Mutating a minibinder against an (S)-ureidoglycine aminohydrolase cupin domain

The target is an (S)-ureidoglycine aminohydrolase cupin domain-containing protein from Alphaproteobacteria.

Target sequence: MGEPFFQRVPAAVAGLPLDGYVRPRGFTVASGDPQCRNWRHYLAEEDGVMTSSGLWESTEGAFAFRFEHWEFFHVISGVVVVTPEGGEPMTLRAGDALVMEPGFTGRWEVVETMLKHYVTRLRV

Starting binder, the first baseline: SKRVWRVLALVIRFLKRLAKKKGKKKLQKKAKKALKELKFIDLEEDDDVAKMIEIVAKYLGKKKAKEAVEDALEKSKDKDLVEKAYKKYKQ

Co-folded model of the target and the binder:
């Protein structure tokens, strides 16, 4: 019998963030001195696909980014402006969400300290 | 890097097999605890593979940690990373 599995992903930070975490892979600081924290609540592997979920926070600043994974994220609080390379800026506030495909590059500007729920997928 | 995540996938698969081993309730519980703790390590650097080995050893003992490493070495595209991590773990 397989174990039933479900995992709550809370809408507010609680407990300790990932130890030693600095910023997402593929993010390079472009402006300011943004500080990032990550709370991973879910991590699974199925058929060579890694799936993770949790909360991510960044203080004000900007990054050049390259997403190496698929991600859905939903903004819980704060303001971020995401500008795909060659594309139009998108301002995201609480309640807004975005899907980012692997290989997407651009700029990630945190205008007000932001917190997001995320789900990621990475084929390894 | 993606290499670290590839090794993590192999370690998770190893632990999932132990967590499903019929008739071994104590082993299942220990494997599930190891799986839960893996969620809390940062996976940015090659050295984080040694942390995976440490977690397996913490809950399942050194013998099972060695078995996890041997399984990863058999299956991994990243054998050099696994070897280096095991060496560091043993120090």
């Amino acid at each position: 019998m397989g174990e039933p599995f479900f995992q709550r992903v809370p809408a507010a930070v609680a407990g300790l963030p990932l130890d030693g975490y600095v910023r997402p892979r593929g993010f390079t600081v472009a402006s300011g001195d943004p500080q990032c924290r990550n709370w991973r609540h879910y991590l699974a592997e199925e058929d060579g696909v890694m799936t993770s979920s949790g909360l991510w926070e960044s203080t004000e600043g900007a990054f050049a980014f390259r997403f190496e994974h698929w991600e859905f994220f939903h903004v819980i609080s704060g303001v971020v402006v995401v500008t795909p390379e060659g594309g139009e800026p998108m301002t995201l506030r609480a309640g807004d969400a975005l899907v980012m495909e692997p290989g997407f590059t651009g700029r990630w500007e945190v205008v007000e300290t932001m917190l997001k729920h995320y789900v990621t997928r990475l084929r390894v | 890097s993606k290499r670290v995540w590839r090794v993590l996938a192999l370690v998770i698969r190893f632990l999932k097999r132990l967590a499903k081993k019929k008739g071994k309730k104590k082993l299942q519980k220990k494997a599930k605890k190891a799986l839960k703790e893996l969620k809390f390590i940062d996976l940015e650097e090659d050295d984080d593979v040694a942390k995976m080995i440490e977690i397996v050893a913490k809950y399942l003992g050194k013998k099972k940690a060695k078995e996890a490493v041997e399984d990863a070495l058999e299956k991994s595209k990243d054998k050099d990373l696994v070897e280096k991590a095991y060496k560091k773990y043993k120090q």

All structures here are computed, and every effect on binding is judged from those models rather than measured.

1. What happens when the binder receives I12V/E44K? Predicted binding is greatly reduced. In the binder's first helix, I12 rests against target L43 and E45, while the shorter valine reaches only E45. Binder E44 lies in a loop at the fringe of target R23 and R25, where lysine puts a positive charge near arginine. Lost packing and charge repulsion are both plausible causes, and this variant cannot separate them.

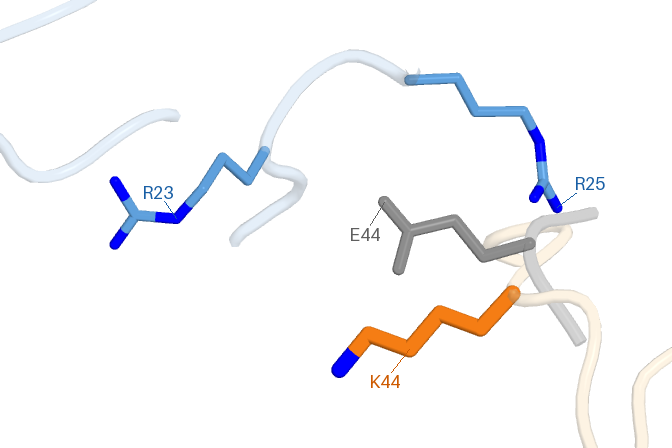
E44K beside target R23 and R25, with the old side chain in gray, the new one in orange and the target's residues in blue. Only one of the repeated predictions is pictured each time, with dashes for its possible hydrogen bonds; the description keeps to bonds found in a majority of the models.

2. How does W5E compare with the baseline? It underperforms in silico. The tryptophan, in the binder's first helix, lies across target R40, L43, M50 and L122. Glutamate keeps M50 and L122, reaches V124 and forms a salt bridge with target R25, but gives up R40 and L43. In this baseline, the new charge pair apparently does not repay the loss of a broad ring over a largely nonpolar patch.

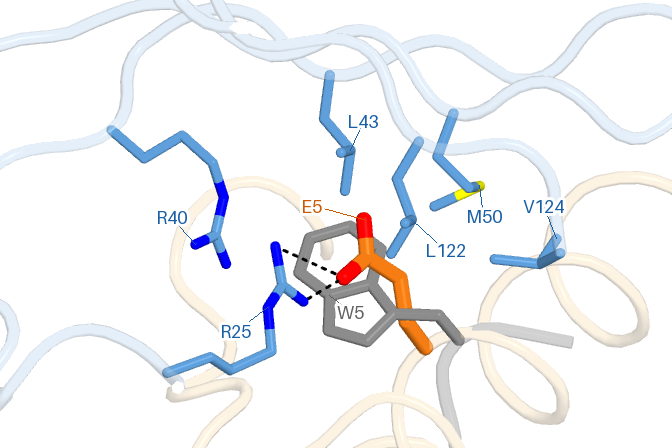
W5E among target R25, R40, L43, M50, L122 and V124.

3. What does I12Y do? Predicted binding is essentially unchanged, and the baseline stays. Tyrosine preserves the contacts with target L43 and E45, adds A44 and hydrogen-bonds to the backbone of L43. Binder K39 and D42 also make new contacts with target R40. The site seems to have room for a larger side chain, although the additions bring no clear advantage.

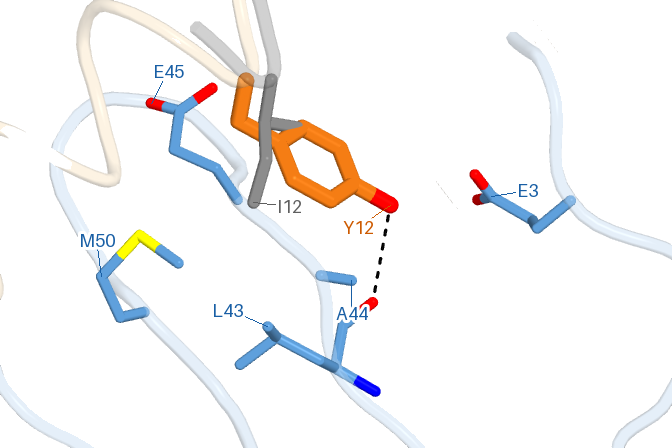
I12Y with target L43, A44, E45 and M50.

4. What is the effect of R13N/E44Q? The pair is predicted to diminish binding sharply. Binder R13, in the first helix, lies along target E45 and forms a salt bridge with it, whereas the short, neutral asparagine offers only a hydrogen bond. Glutamine at binder position 44 stays peripheral, grazing target V22 and R23. Each mutation removes a charge that complements the nearby target surface, so either could contribute.

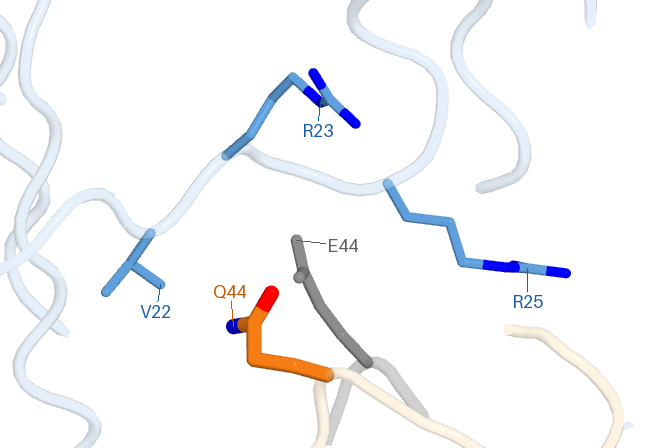
E44Q near target V22, R23 and R25.

5. How does the binder fare with L8F? It underperforms badly in silico. Binder L8 sits in the first helix against target L43 and M50, a natural match of nonpolar side chains. With phenylalanine, the model cannot place the binder reliably, so there are no new contacts to interpret. The rigid ring may be too bulky for the space that leucine fills.

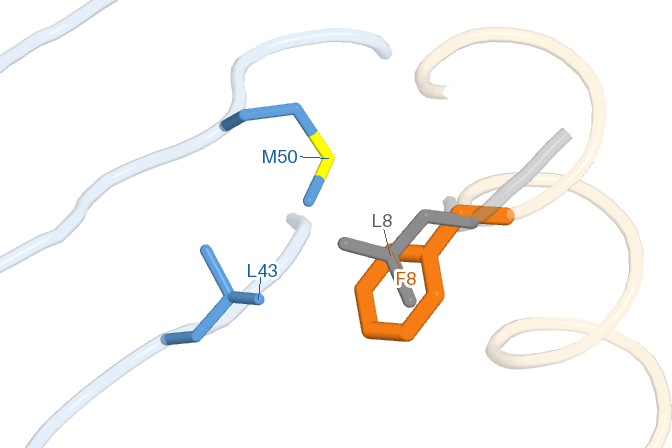
L8F with target L43 and M50.

6. What follows from K2W/R6M? These mutations are expected to hurt binding severely. Near the start of the binder's first helix, K2 hydrogen-bonds to the backbone of target R123, and R6 leans on V124, the last residue of the target chain. The variant replaces both positive side chains with hydrophobic ones, and its docking becomes uncertain. Neither mutation can be blamed individually.

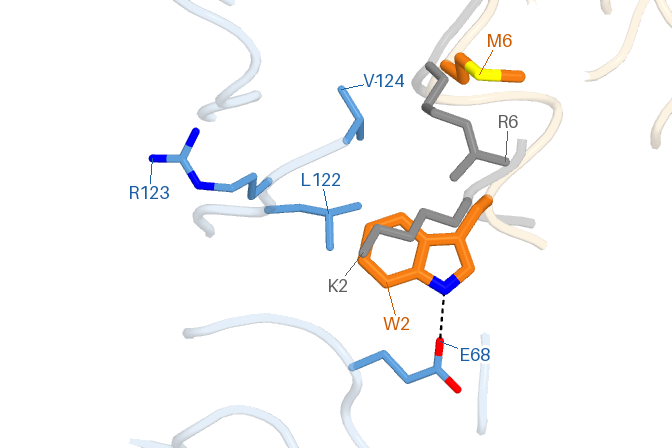
K2W/R6M near target E68, L122, R123 and V124.

7. Where does R13Y/F40Y leave the design? Predicted binding is much reduced. Tyrosine at binder position 13 makes no lasting contact with the target, so both the packing and the salt bridge with target E45 disappear. Binder F40, in the second helix, only brushes target L18, D19 and R40, and its replacement only brushes R40. The loss at E45 is the likelier cause, though it is not tested alone.

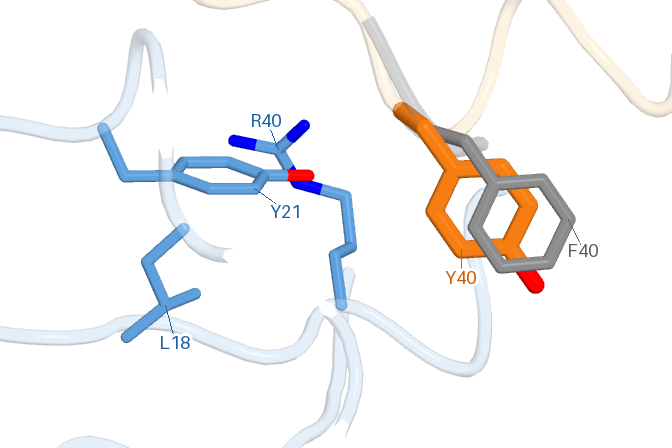
F40Y near target L18, Y21 and R40.

8. What comes of W5L/I41L? The variant underperforms the baseline in silico by a wide margin. Leucine at binder position 5 merely skims target R25, M50, L122 and V124, with neither tryptophan's broad coverage nor glutamate's salt bridge. At binder loop position 41, the backbone hydrogen bond to target R40 survives. The visible loss points to position 5, but I41L may also matter.

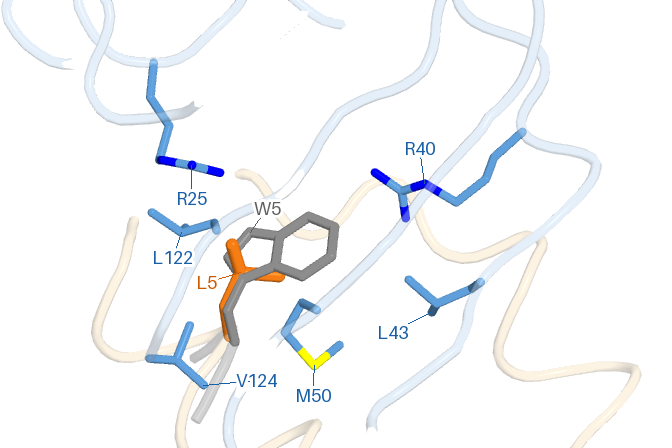
W5L among target R25, R40, L43, M50, L122 and V124.

9. What does R6W do to the complex? It is predicted to diminish binding greatly. Tryptophan rests on target V124 just as arginine does. Elsewhere, binder K39 gains contact with target H41, and binder E44 hydrogen-bonds to the backbone of target R25. These contacts do not explain the drop, which may instead reflect a need for arginine's charge or flexibility.

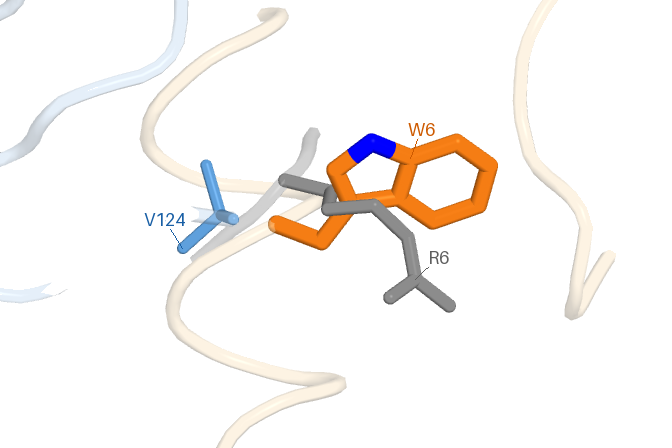
R6W beside target V124.

10. How does A9L/L43R perform? It is expected to hurt binding. Binder A9, in the first helix, is only just within reach of target E45, M50 and V124, while leucine presses against these and G48. In the binder's loop, L43 grazes target R40, and the arginine replacing it grazes R25. Crowding at position 9 or repulsion between arginines could outweigh the added packing, but neither is isolated.

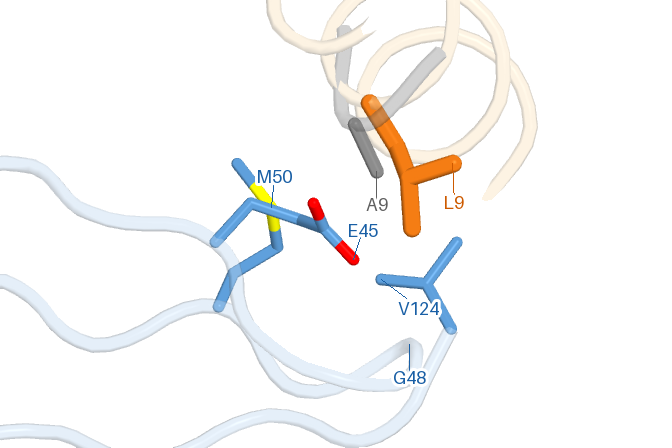
A9L with target E45, G48, M50 and V124.

11. What is the result of E44D? Predicted binding holds roughly level, so the starting binder remains the baseline. Binder E44 has only marginal contact with target R23 and R25, whereas the shorter aspartate settles against R25 and forms a salt bridge. Keeping the negative charge is tolerated, but this pairing seems to add little, perhaps because it must compete with water.

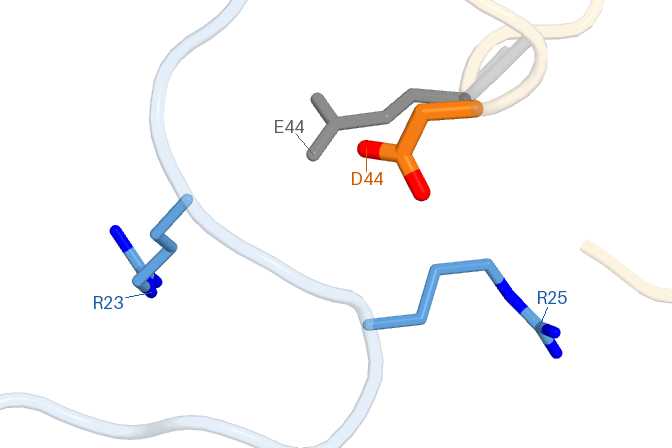
E44D beside target R23 and R25.

12. How does L43F in the binder's loop compare? It outperforms in silico and becomes the baseline. The leucine hardly reaches target R40, and phenylalanine has no persistent target contact at all. Nearby, binder D42 gains packing against target L18 and binder E44 forms a salt bridge with target R25, while binder L8 loses contact with target L43. The benefit is probably indirect, perhaps arising from how the ring positions the loop.

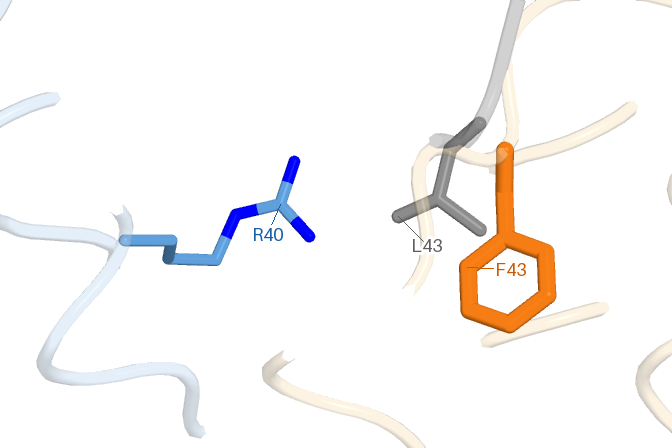
Binder L43F near target R40.

13. What happens when F40K/A68L is added to this baseline? Predicted binding is about unchanged, and the mutations are not kept. Binder position 40 trades faint contact with target L18 and R40 for faint contact with D19. Position 68, in the binder's fourth helix, does not engage the target with either side chain. Binder D42 shifts from target L18 to V22 and N38, and the salt bridge from binder E44 to target R25 goes, with no evident net cost.

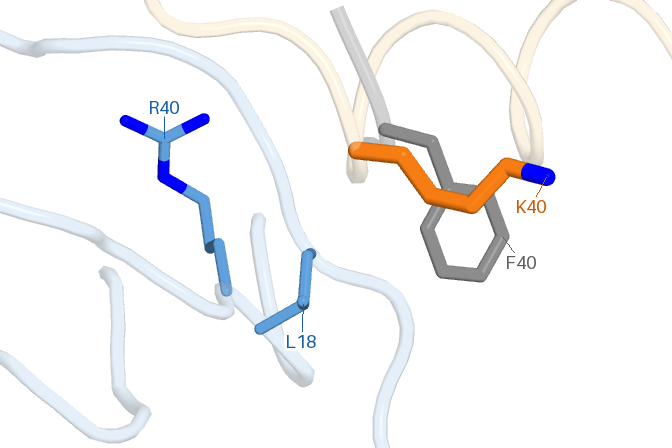
F40K near target L18 and R40.

14. What does E37A/K39L do in the binder's second helix? It is predicted to boost binding, and joins L43F in a new baseline. Position 37 has no regular target contact before or after. Leucine at 39 keeps the backbone hydrogen bond to target R40 and the packing against Y42 and L43. It gives up lysine's hydrogen bond to the backbone of target H41, but now nestles against R40 and H41 as well.

Binder F40 and D42 also gain backbone-to-backbone hydrogen bonds with target D19, and D42 meets target Y21. A nonpolar side chain at 39 plausibly fits this strand better and helps seat the adjoining loop, though E37A may share the credit.

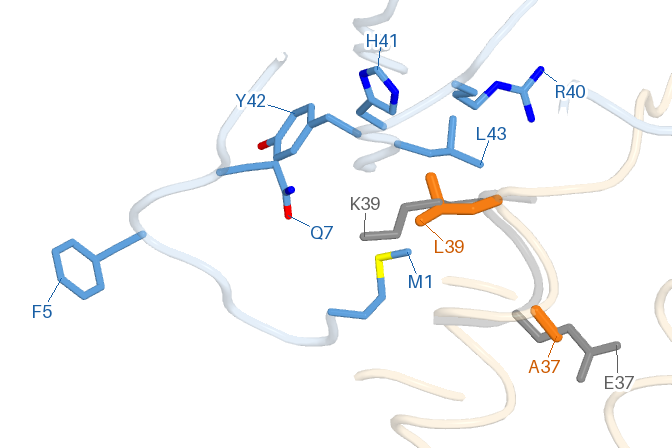
E37A/K39L with target R40, H41, Y42 and L43.

15. How does the new baseline respond to R6I/R13F? Predicted binding is drastically reduced. Binder R6 rests on target V124, and binder R13 both lies against and pairs with target E45. With hydrophobic residues in their places, the model finds no dependable arrangement of the two proteins. This fits the earlier losses on replacing either arginine, without showing which matters more.

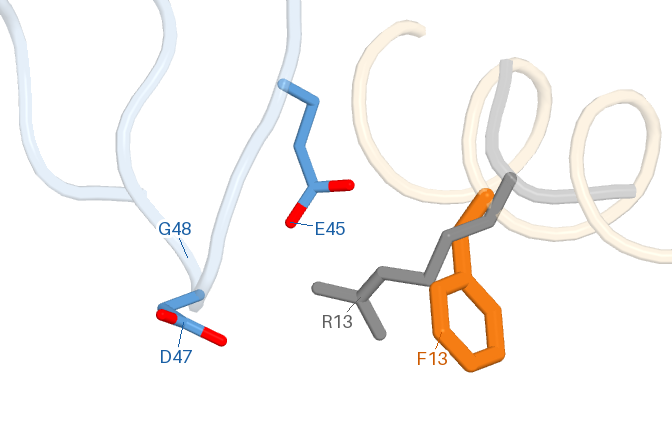
R13F near target E45, D47 and G48.

16. What does F40K/A68L do now that the binder carries E37A/K39L? It performs about as well as the baseline in silico and is not adopted. Lysine at binder position 40 retains the hydrogen bond with target D19, as one might expect for a bond between backbones. Binder position 68 still makes no steady contact. The salt bridge from binder K16 to target E45 is lost, apparently at little cost.

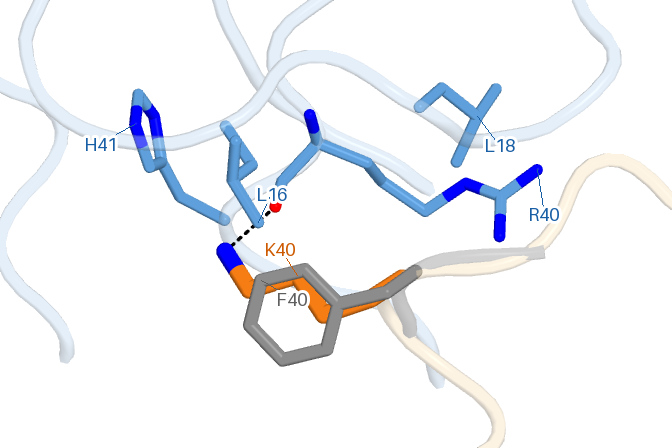
F40K near target L16, L18, R40 and H41.

17. How does W5E/F40K fare? It is expected neither to help nor to hurt appreciably, and the baseline stands. Binder E5 pairs with target R25 and touches L122 and V124, giving up tryptophan's contacts with R40, L43 and M50. Binder A9 now meets target M50, while binder K16 loses its salt bridge with target E45. Binder K40 keeps its bond with target D19 and adds one to the backbone of target R40.

W5E alone reduced predicted binding in the starting binder, so its cost seems to depend on context. Either F40K or the mutations carried forward may compensate.

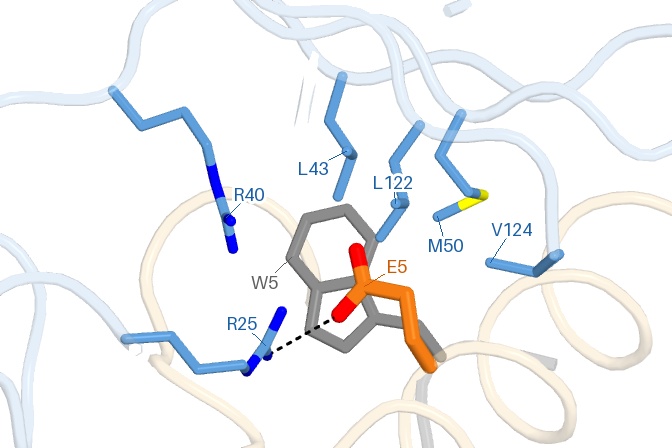
W5E among target R25, R40, L43, M50, L122 and V124.

The best design carries E37A/K39L/L43F. It far outperforms the starting binder in silico, and its interface is modelled with confidence.

Final binder: SKRVWRVLALVIRFLKRLAKKKGKKKLQKKAKKALKALLFIDFEEDDDVAKMIEIVAKYLGKKKAKEAVEDALEKSKDKDLVEKAYKKYKQ

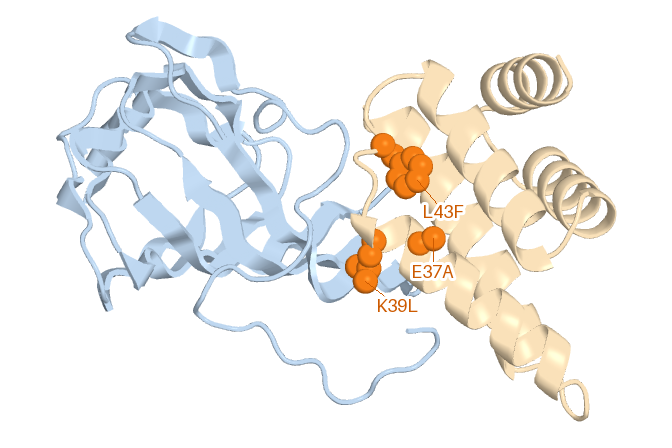
The whole final complex, with the target in pale blue, the binder in pale orange and the side chains that differ from the start as orange spheres.

What does this target want from a binder? Along the binder's first helix, the predictions favor nonpolar side chains over target L43, M50 and L122, flanked by positive ones. Tryptophan covers this patch from position 5, although glutamate paired with target R25 is tolerated in one context. Position 8 suits leucine, and position 12 accepts isoleucine or tyrosine. Arginine is favored at 6, beside target V124, and at 13, opposite target E45, though position 13 was never changed alone. Binder K2 and K16 add hydrogen bonds to the target's backbone.

In the binder's second helix and the following loop, the predictions favor leucine at 39 against target residues 40 to 43, together with alanine at 37. Binder residues 39 to 42 anchor to target R40 and D19 through backbone hydrogen bonds, and position 40 takes phenylalanine or lysine. Phenylalanine at 43 appears to help indirectly, and an acidic residue at 44 complements target R25.

The predictions argue most directly against phenylalanine at binder position 8 and tryptophan at 6. On the evidence of paired mutations, they also discourage smaller nonpolar residues at 5 and 12, removing the charge at 13, and putting positive charge at 43 or 44, near the target's arginines.